# Antibody substitutions at the surface of a bacterial Hint domain protein

The target was a bacterial Hedgehog/Intein (Hint) domain-containing protein, or possibly one domain of it, and the binder was an antibody Fv.

Target sequence: MPDPITHYTPDSSSPAGDFFSVTPDDDTDLSIYCRALYIGTTGDLALISVGGTTVTFRNVAAGSILPVRASRVLDTGTTATDIVALW

Starting Fv: VH: EVQLVESGGGLVQPGGSLRLSCAASGYSISDGPLHWVRQAPGKGLEWVGMILVAFDFTRFNPNFKDRFTISADTSKNTAYLQMNSLRAEDTAVYYCATGDEYYYGFAYWGQGTLVTVSS VL: DIQMTQSPSSLSASVGDRVTITCKSSQSLLLESSGINYLAWYQQKPGKAPKLLIYWASRLQSGVPSRFSGSGSGTDFTLTISSLQPEDFATYYCQQLFSVPFTFGQGTKVEIK

Structure prediction before any mutation:
């Protein structure tokens, strides 16, 4: 897993089930791999996969989970808000 | 044939606690969000919160100020609403509800269970 | 949080009448990239759970009579009952599903005249 350098620091005593708020940023990777991304406000979600592919998921409904492993959530192309990494 | 059945309602004193159950059948509660919605007598509907059971992830209406928690037991296909520090304004019928996988709206509701908070 | 305001709060109508109920949101419920409005309508009869009528502002839920229709976009939405039937006397709620928390309108009671 990449080493985190952002505001995002997982609790080392209980890594399973921890959740991390995501601020979209074109230049900053997520601190850890996730199993999914939750969104609280409907929108589009632009991300870079762990494999390096840039993709935009359109029409992600509020309260839903997108089962993807992302290295970065981009600010450009992301209109969804209240984004939480779930692992 | 999705069915949801709430139970555990009853009379409780102010400051007390109560745990409601939502027993699901016809689908797995791990498949999507499960919601709690309440309705005070003669009043409208109020969204209480939800759980994404597969991740034990919850969100709440901020009006509840951390007094409520939602949990689930996948082995019983049952969700729970734990209500603490109950107040008279928490008197309501409590429903659990779910949508289909496309989040169209709440297509399935239980019959509701009445919680009465009275001194 | 997105606030939902219904009008009227109640109305009286006769069997066969055309009934309209409006719902306004404090923020747009339209996702421009899809053209989808994240709004639902429910019917509730006394002592019963709500029943989903309309989703995505205008799509009829399976099993709901075609006299029910939904319209509107953005912040202004309408539920229409084209010819009121005796079983349609109930309370109707709108709900936004655009942003958590998922808020409801305060309800519109439709009563027999």
């Amino acid at each position: 897993m990449p080493d985190p350098i952002t505001h995002y620091t997982p609790d080392s005593s209980s890594p399973a089930g921890d959740f991390f708020s995501v601020t979209p940023d074109d230049d900053t990777d997520l601190s850890i791999y996730c199993r999914a991304l939750y969104i609280g406000t409907t929108g589009d979600l632009a991300l870079i996969s762990v494999g390096g592919t840039t993709v935009t998921f359109r029409n992600v409904a509020a309260g839903s989970i997108l089962p993807v492993r992302a290295s970065r959530v981009l600010d450009t192309g992301t209109t969804a808000t209240d984004i939480v990494a779930l692992w | 044939e999705v069915q949801l059945v709430e139970s555990g309602g009853g009379l409780v004193q102010p400051g007390g606690s109560l745990r409601l159950s939502c027993a699901a059948s016809g689908y797995s509660i791990s498949d999507g969000p499960l919601h709690w919605v309440r309705q005070a007598p003669g009043k409208g509907l109020e969204w209480v919160g939800m759980i994404l059971v597969a991740f034990d992830f919850t969100r709440f209406n901020p009006n509840f100020k951390d007094r409520f928690t939602i949990s689930a037991d996948t082995s019983k296909n049952t969700a729970y609403l734990q209500m603490n520090s109950l107040r008279a304004e928490d008197t309501a019928v409590y429903y659990c509800a779910t949508g289909d996988e496309y989040y169209y709206g709440f297509a399935y509701w239980g019959q509701g269970t009445l919680v009465t908070v009275s001194s | 949080d997105i606030q939902m305001t219904q009008s009227p709060s109640s109305l009286s109508a006769s069997v066969g009448d055309r009934v309209t109920i409006t719902c306004k949101s404090s923020q747009s419920l339209l996702l421009e990239s899809s053209g989808i409005n994240y709004l639902a309508w429910y019917q509730q009869k006394p002592g019963k759970a709500p029943k989903l009528l309309i989703y995505w502002a205008s799509r009829l839920q399976s099993g709901v009579p075609s006299r029910f229709s939904g319209s509107g976009s953005g912040t202004d939405f309408t539920l229409t009952i084209s010819s009121l039937q005796p079983e349609d006397f109930a309370t109707y709620y709108c709900q936004q599903l655009f942003s958590v928390p998922f808020t409801f309108g305060q309800g519109t009671k439709v009563e027999i005249k």

The site combined strands and loops. Target strand residues F19, R35, A36, Y38, I65, V84 and L86 formed a mostly hydrophobic surface facing CDR-H2. The light chain met the more polar target loops at G40 to D44 and N59 to A62, the second leading into G63 and S64.

All structures here were predicted, and every binding outcome came from scoring those models, not from measurement. Numbering is sequential along each chain and follows no antibody scheme. Each mutant was built on and compared with the best design so far, called the reference.

## CDR-L3 and CDR-H2

Light-chain F98->L was predicted to bind far more weakly than the starting design. In CDR-L3, F98 had rested against target T41 and T42 while its backbone hydrogen-bonded to T42. The leucine mutant could not be placed reliably on the target. Leucine is hydrophobic too, so the flat ring may have mattered for seating that backbone.

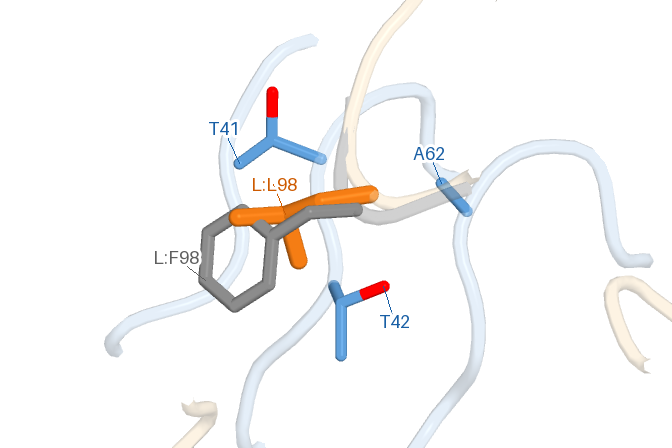
Light-chain F98->L is overlaid on the reference pose, with the old side chain gray, the new one orange and target T41, T42 and A62 blue. These views use one predicted model apiece and draw its polar contacts as dashes; the description keeps to bonds found in a majority of the models.

Heavy-chain R59->N / light-chain F98->Y gave a large predicted loss. R59 had lain against target Y38 and formed a salt bridge with target D82. Asparagine is shorter and uncharged, while tyrosine adds a hydroxyl to the light-chain ring. No dependable complex emerged, and neither substitution could be blamed alone.

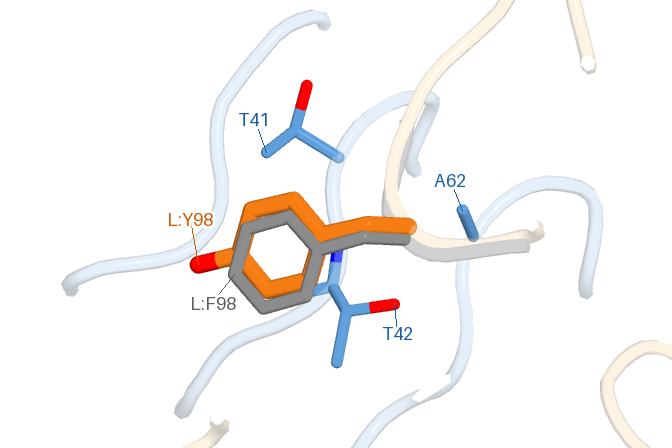
Light-chain F98->Y is overlaid on the reference pose near target T41, T42 and A62.

Heavy-chain L52->F / F55->Y ranked higher and became the reference. L52 had contacted target Y38 and I65, and phenylalanine kept both while also reaching G63 and S64. Y55 met the same target residues as F55: R35, A36, I65 and L86. Elsewhere, light-chain Y38 gained contact with target A61, and light-chain S33 lost a backbone hydrogen bond to target R58. Broader coverage by F52 was a plausible cause of the gain, although the substitutions came together.

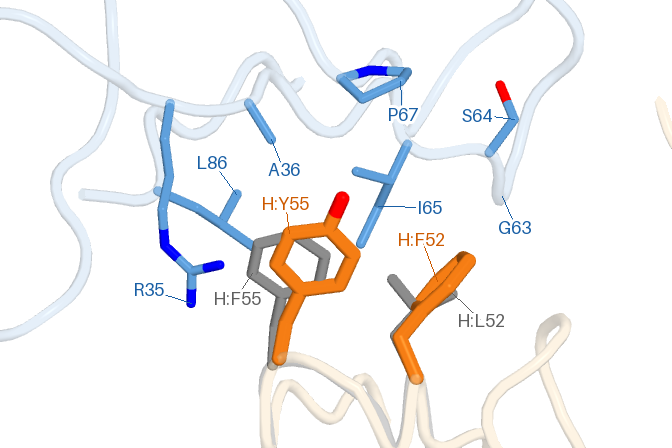
Heavy-chain L52->F / F55->Y is shown with target R35, A36, G63, S64, I65, P67 and L86.

## CDR-H3 and the threonine loop

Heavy-chain Y102->P was expected to reduce affinity sharply. This CDR-H3 tyrosine had no consistent contact with the target, yet the mutant had no trustworthy pose, so lost side-chain contacts did not explain the result. Proline restricts the backbone and may have been incompatible with the loop as it then stood.

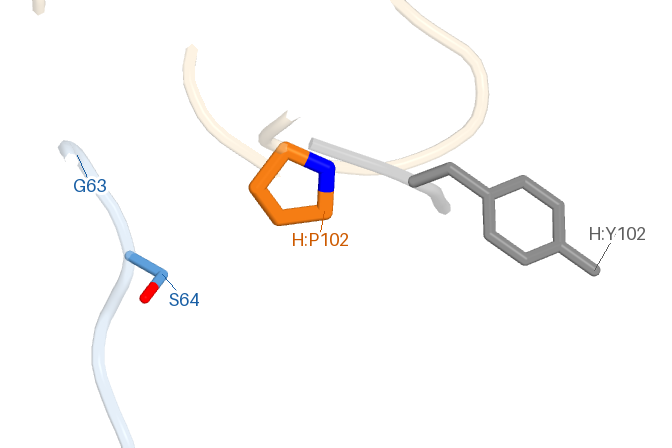
Heavy-chain Y102->P is superimposed on the reference pose beside target G63 and S64.

Light-chain F98->V ranked far lower. The reference's contacts with target T41 and T42 gave way to an uncertain binding mode. Valine is small and branches close to the backbone, so it probably could not replace a broad ring lying across the two threonines.

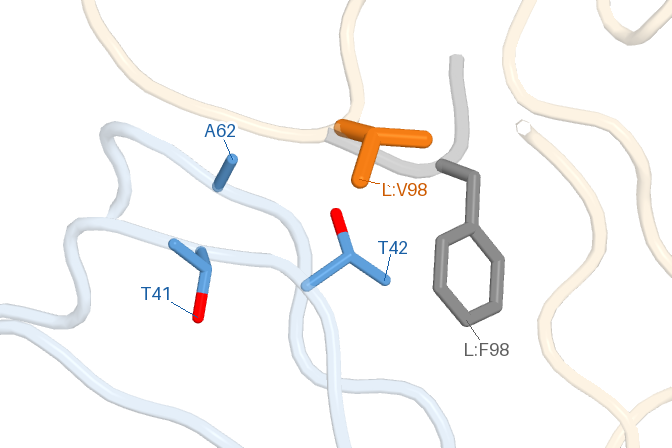
Light-chain F98->V is shown with target T41, T42 and A62.

## The strand surface and CDR-L1

Heavy-chain F57->I / light-chain I36->L was predicted to weaken binding greatly. F57 had covered target F19, Y38, V84 and L86, whereas I36 had only grazed target N59. Removing a ring from that hydrophobic cluster seemed the likelier cause, but the substitutions were not separated and the model was too uncertain to show new contacts.

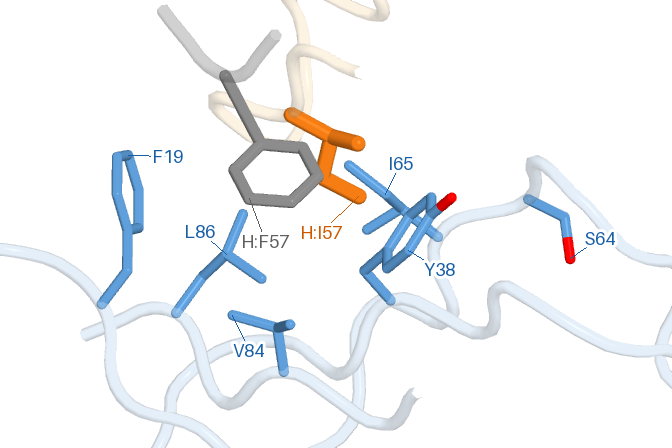
Heavy-chain F57->I is overlaid on the reference pose among target F19, Y38, S64, I65, V84 and L86.

Heavy-chain F52->R / light-chain S99->L produced a large predicted loss. F52 had spanned target Y38 and G63 to I65, and S99 had both touched and hydrogen-bonded to target T41. The mutant did not settle into a credible complex. A charge against the hydrophobic strands could have been responsible, as could replacing a small hydroxyl-bearing residue with leucine.

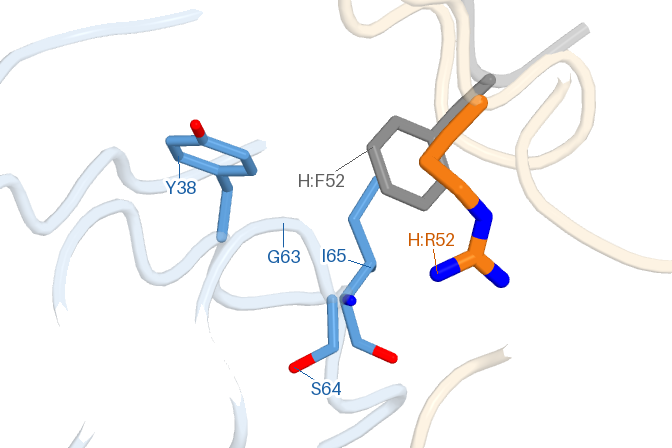
Heavy-chain F52->R is overlaid on the reference pose with target Y38, G63, S64 and I65.

Heavy-chain R59->W was predicted to bind much more weakly. Tryptophan still lay against target Y38 but could not make the salt bridge to target D82. A new contact between heavy-chain Y103 and target A61 did not compensate. The lost charge, the bulky indole or both may have carried the cost.

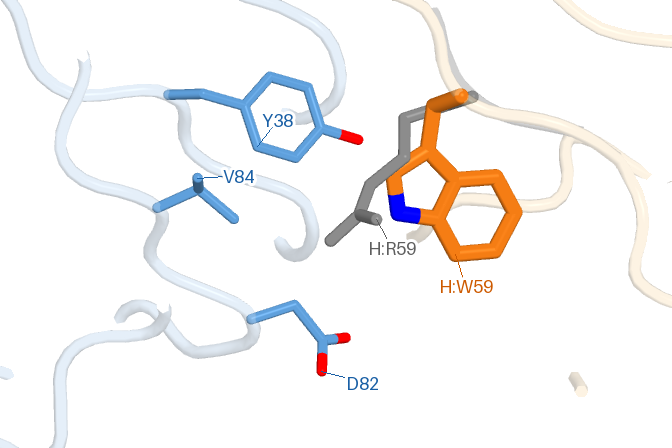
Heavy-chain R59->W is shown beside target Y38, D82 and V84.

Light-chain L31->R ranked far below the reference. In CDR-L1, L31 had nestled against target T42, G43 and N59, and with arginine the Fv's placement became unreliable. Although these target loops were polar, the spot apparently suited a compact nonpolar side chain better than a long charged one.

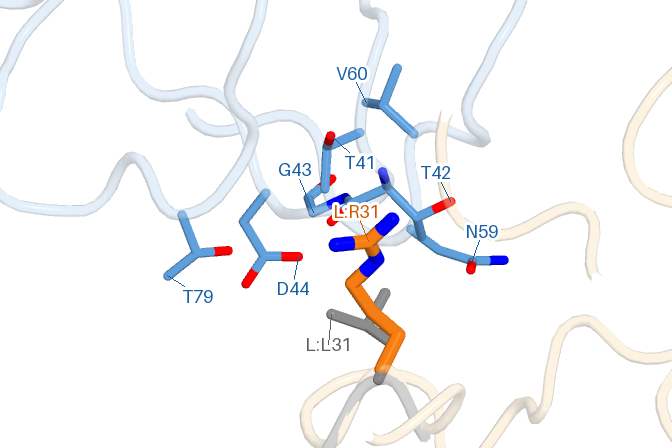
Light-chain L31->R is superimposed on the reference pose near target T41 to D44, N59, V60 and T79.

## CDR-H3 and CDR-H2 around target S64 and Y38

Heavy-chain Y103->G was predicted to strengthen binding and was carried forward. Y103 had leaned on target S64, while glycine only brushed target A61. However, heavy-chain E101 gained a backbone hydrogen bond to target S64, and heavy-chain F57 reached target I65. Light-chain S34 lost its contact with target N59, and light-chain Y38 lost its hydrogen bond to the same residue. Removing the ring and freeing the backbone may have let CDR-H3 sit more comfortably.

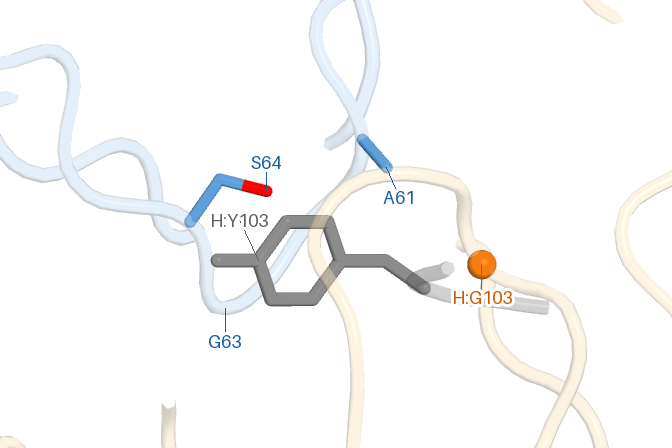
Heavy-chain Y103->G is shown with target A61, G63 and S64.

Heavy-chain R59->I left predicted binding about the same and was not kept. In this reference, R59 contacted target Y38 but no longer showed the salt bridge to D82. Isoleucine preserved the Y38 contact, although the hydrogen bond from heavy-chain E101 to target S64 disappeared. An aliphatic side chain therefore seemed sufficient in this background.

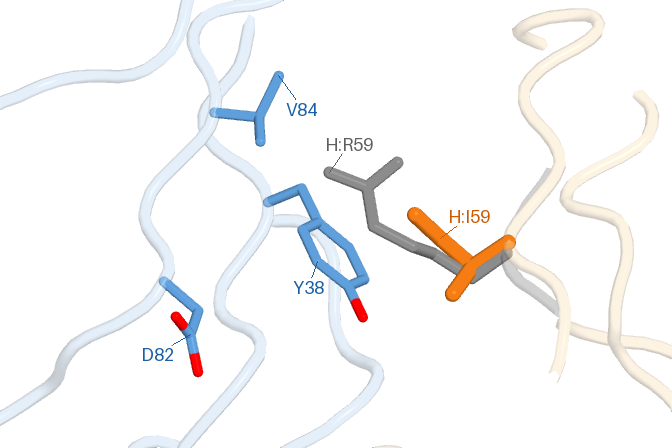
Heavy-chain R59->I is shown beside target Y38, D82 and V84.

Heavy-chain Y102->P, now next to G103, was expected to enhance affinity and entered the reference. Y102 had only skimmed target A61, whereas proline sat against target S64. Light-chain S34 and Y38 regained their interactions with target N59. In exchange, heavy-chain M50 lost contact with target G63, heavy-chain F57 with target I65, and the heavy-chain E101 hydrogen bond went too.

The same substitution had been a large predicted loss beside Y103, so its effect depended on its neighbor. Glycine plausibly gave the loop the freedom to accommodate a rigid proline.

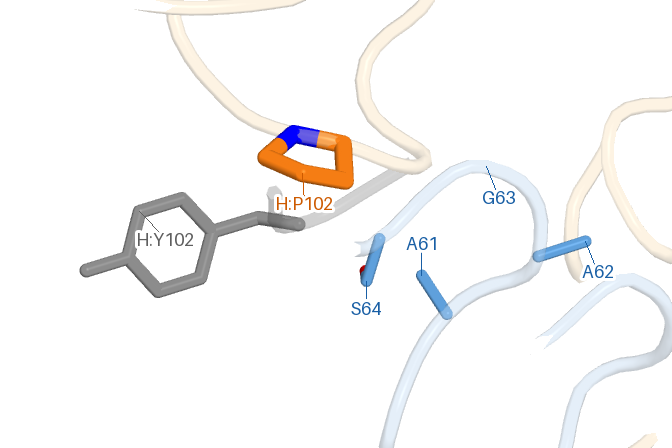
Heavy-chain Y102->P is shown with target A61, A62, G63 and S64.

Heavy-chain R59->Y ranked lower. Tyrosine kept the contact with target Y38, and heavy-chain M50 regained target G63, so the contacts did not account for the decline. Together with the tryptophan and isoleucine results, it suggested that large aromatic side chains fitted this position poorly.

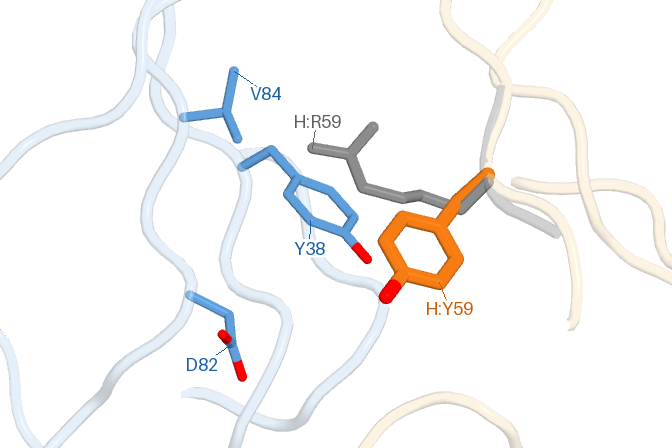
Heavy-chain R59->Y is shown beside target Y38, D82 and V84.

Heavy-chain Y55->F ranked about level with the reference, so Y55 stayed. Phenylalanine retained target A36, I65 and L86 but lost R35, while heavy-chain M50 again touched target G63. The hydroxyl appeared dispensable here, which pointed to F52 as the likelier source of the earlier paired gain.

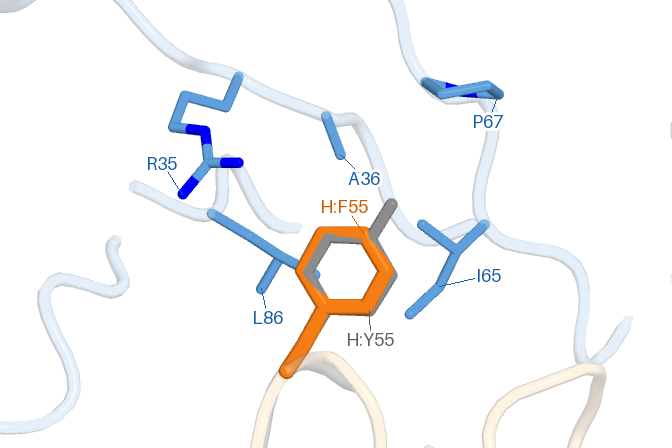
Heavy-chain Y55->F is shown with target R35, A36, I65, P67 and L86.

Heavy-chain G103->P was a predicted loss. Glycine had lightly touched target A61 and A62, but proline made no lasting contact. Heavy-chain P102 also came away from target S64, though heavy-chain M50 picked up target G63. Consecutive prolines probably stiffened the loop into a less suitable shape.

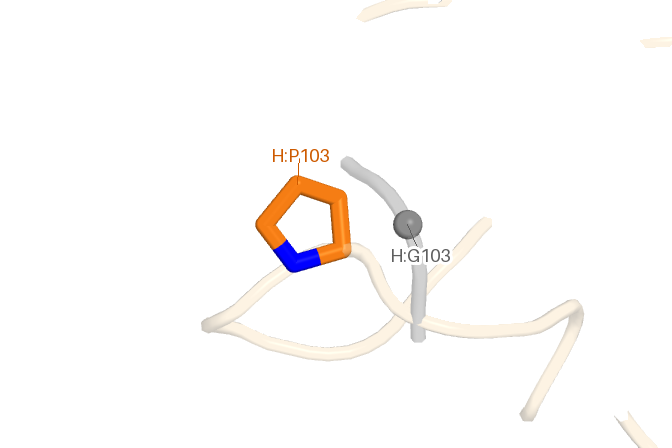
Heavy-chain G103->P is shown with the reference binder laid onto the mutant's pose.

Heavy-chain D56->T made little difference to predicted affinity and was not adopted. Both aspartate and threonine had only marginal contact with target F19, consistent with a peripheral position where the negative charge contributed little.

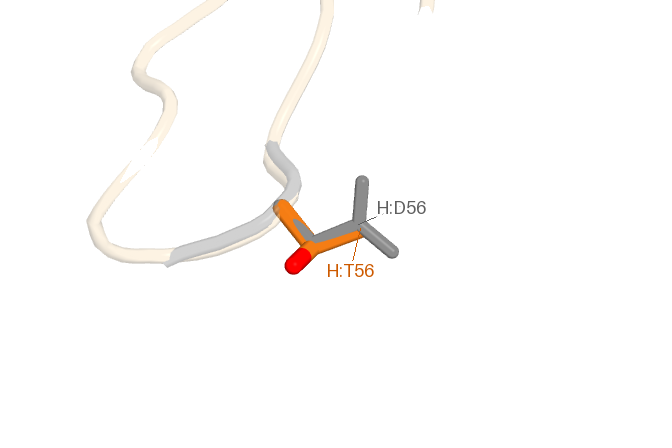
Heavy-chain D56->T is shown in close-up.

## The interface as a whole

The best design carried heavy-chain L52->F / F55->Y / Y102->P / Y103->G, with the light chain unchanged. It was predicted to bind far more tightly than the starting Fv, and its interface was modelled with confidence.

Final Fv: VH: EVQLVESGGGLVQPGGSLRLSCAASGYSISDGPLHWVRQAPGKGLEWVGMIFVAYDFTRFNPNFKDRFTISADTSKNTAYLQMNSLRAEDTAVYYCATGDEPGYGFAYWGQGTLVTVSS VL: DIQMTQSPSSLSASVGDRVTITCKSSQSLLLESSGINYLAWYQQKPGKAPKLLIYWASRLQSGVPSRFSGSGSGTDFTLTISSLQPEDFATYYCQQLFSVPFTFGQGTKVEIK

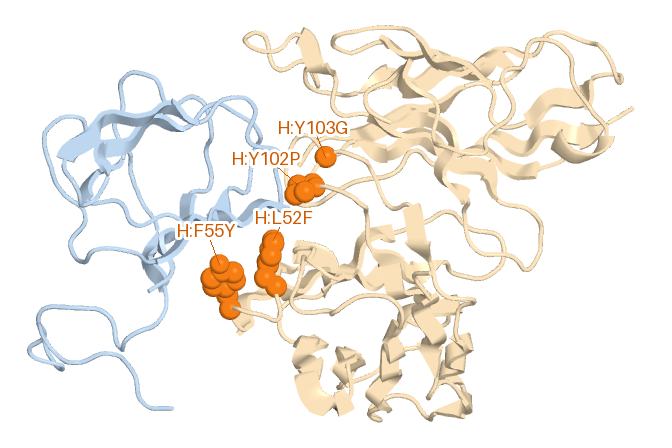
The whole final complex shows the target in pale blue, the binder in pale orange and the side chains that differ from the start as orange spheres.

On the target's hydrophobic strands, the predictions favored aromatic residues from CDR-H2: phenylalanine at heavy-chain 52 and 57, and either tyrosine or phenylalanine at 55. The evidence for 52 and 57 came from paired substitutions. At heavy-chain 59, against target Y38, arginine or isoleucine was preferred to a large ring. Near target S64, the favored CDR-H3 had proline at 102, provided glycine followed at 103.

On the target's loops, the predictions favored keeping light-chain F98 against T41 and T42, and light-chain L31 against T42, G43 and N59. The best design also held hydrogen bonds from light-chain S33, Y38, S99 and the V100 backbone to target D44, N59, T41 and G40, respectively, although none was tested alone.

The changes to avoid, by these predictions, were smaller aliphatic residues at light-chain 98, arginine at light-chain 31 and possibly heavy-chain 52, tryptophan or tyrosine at heavy-chain 59, and tyrosine or proline directly after heavy-chain P102.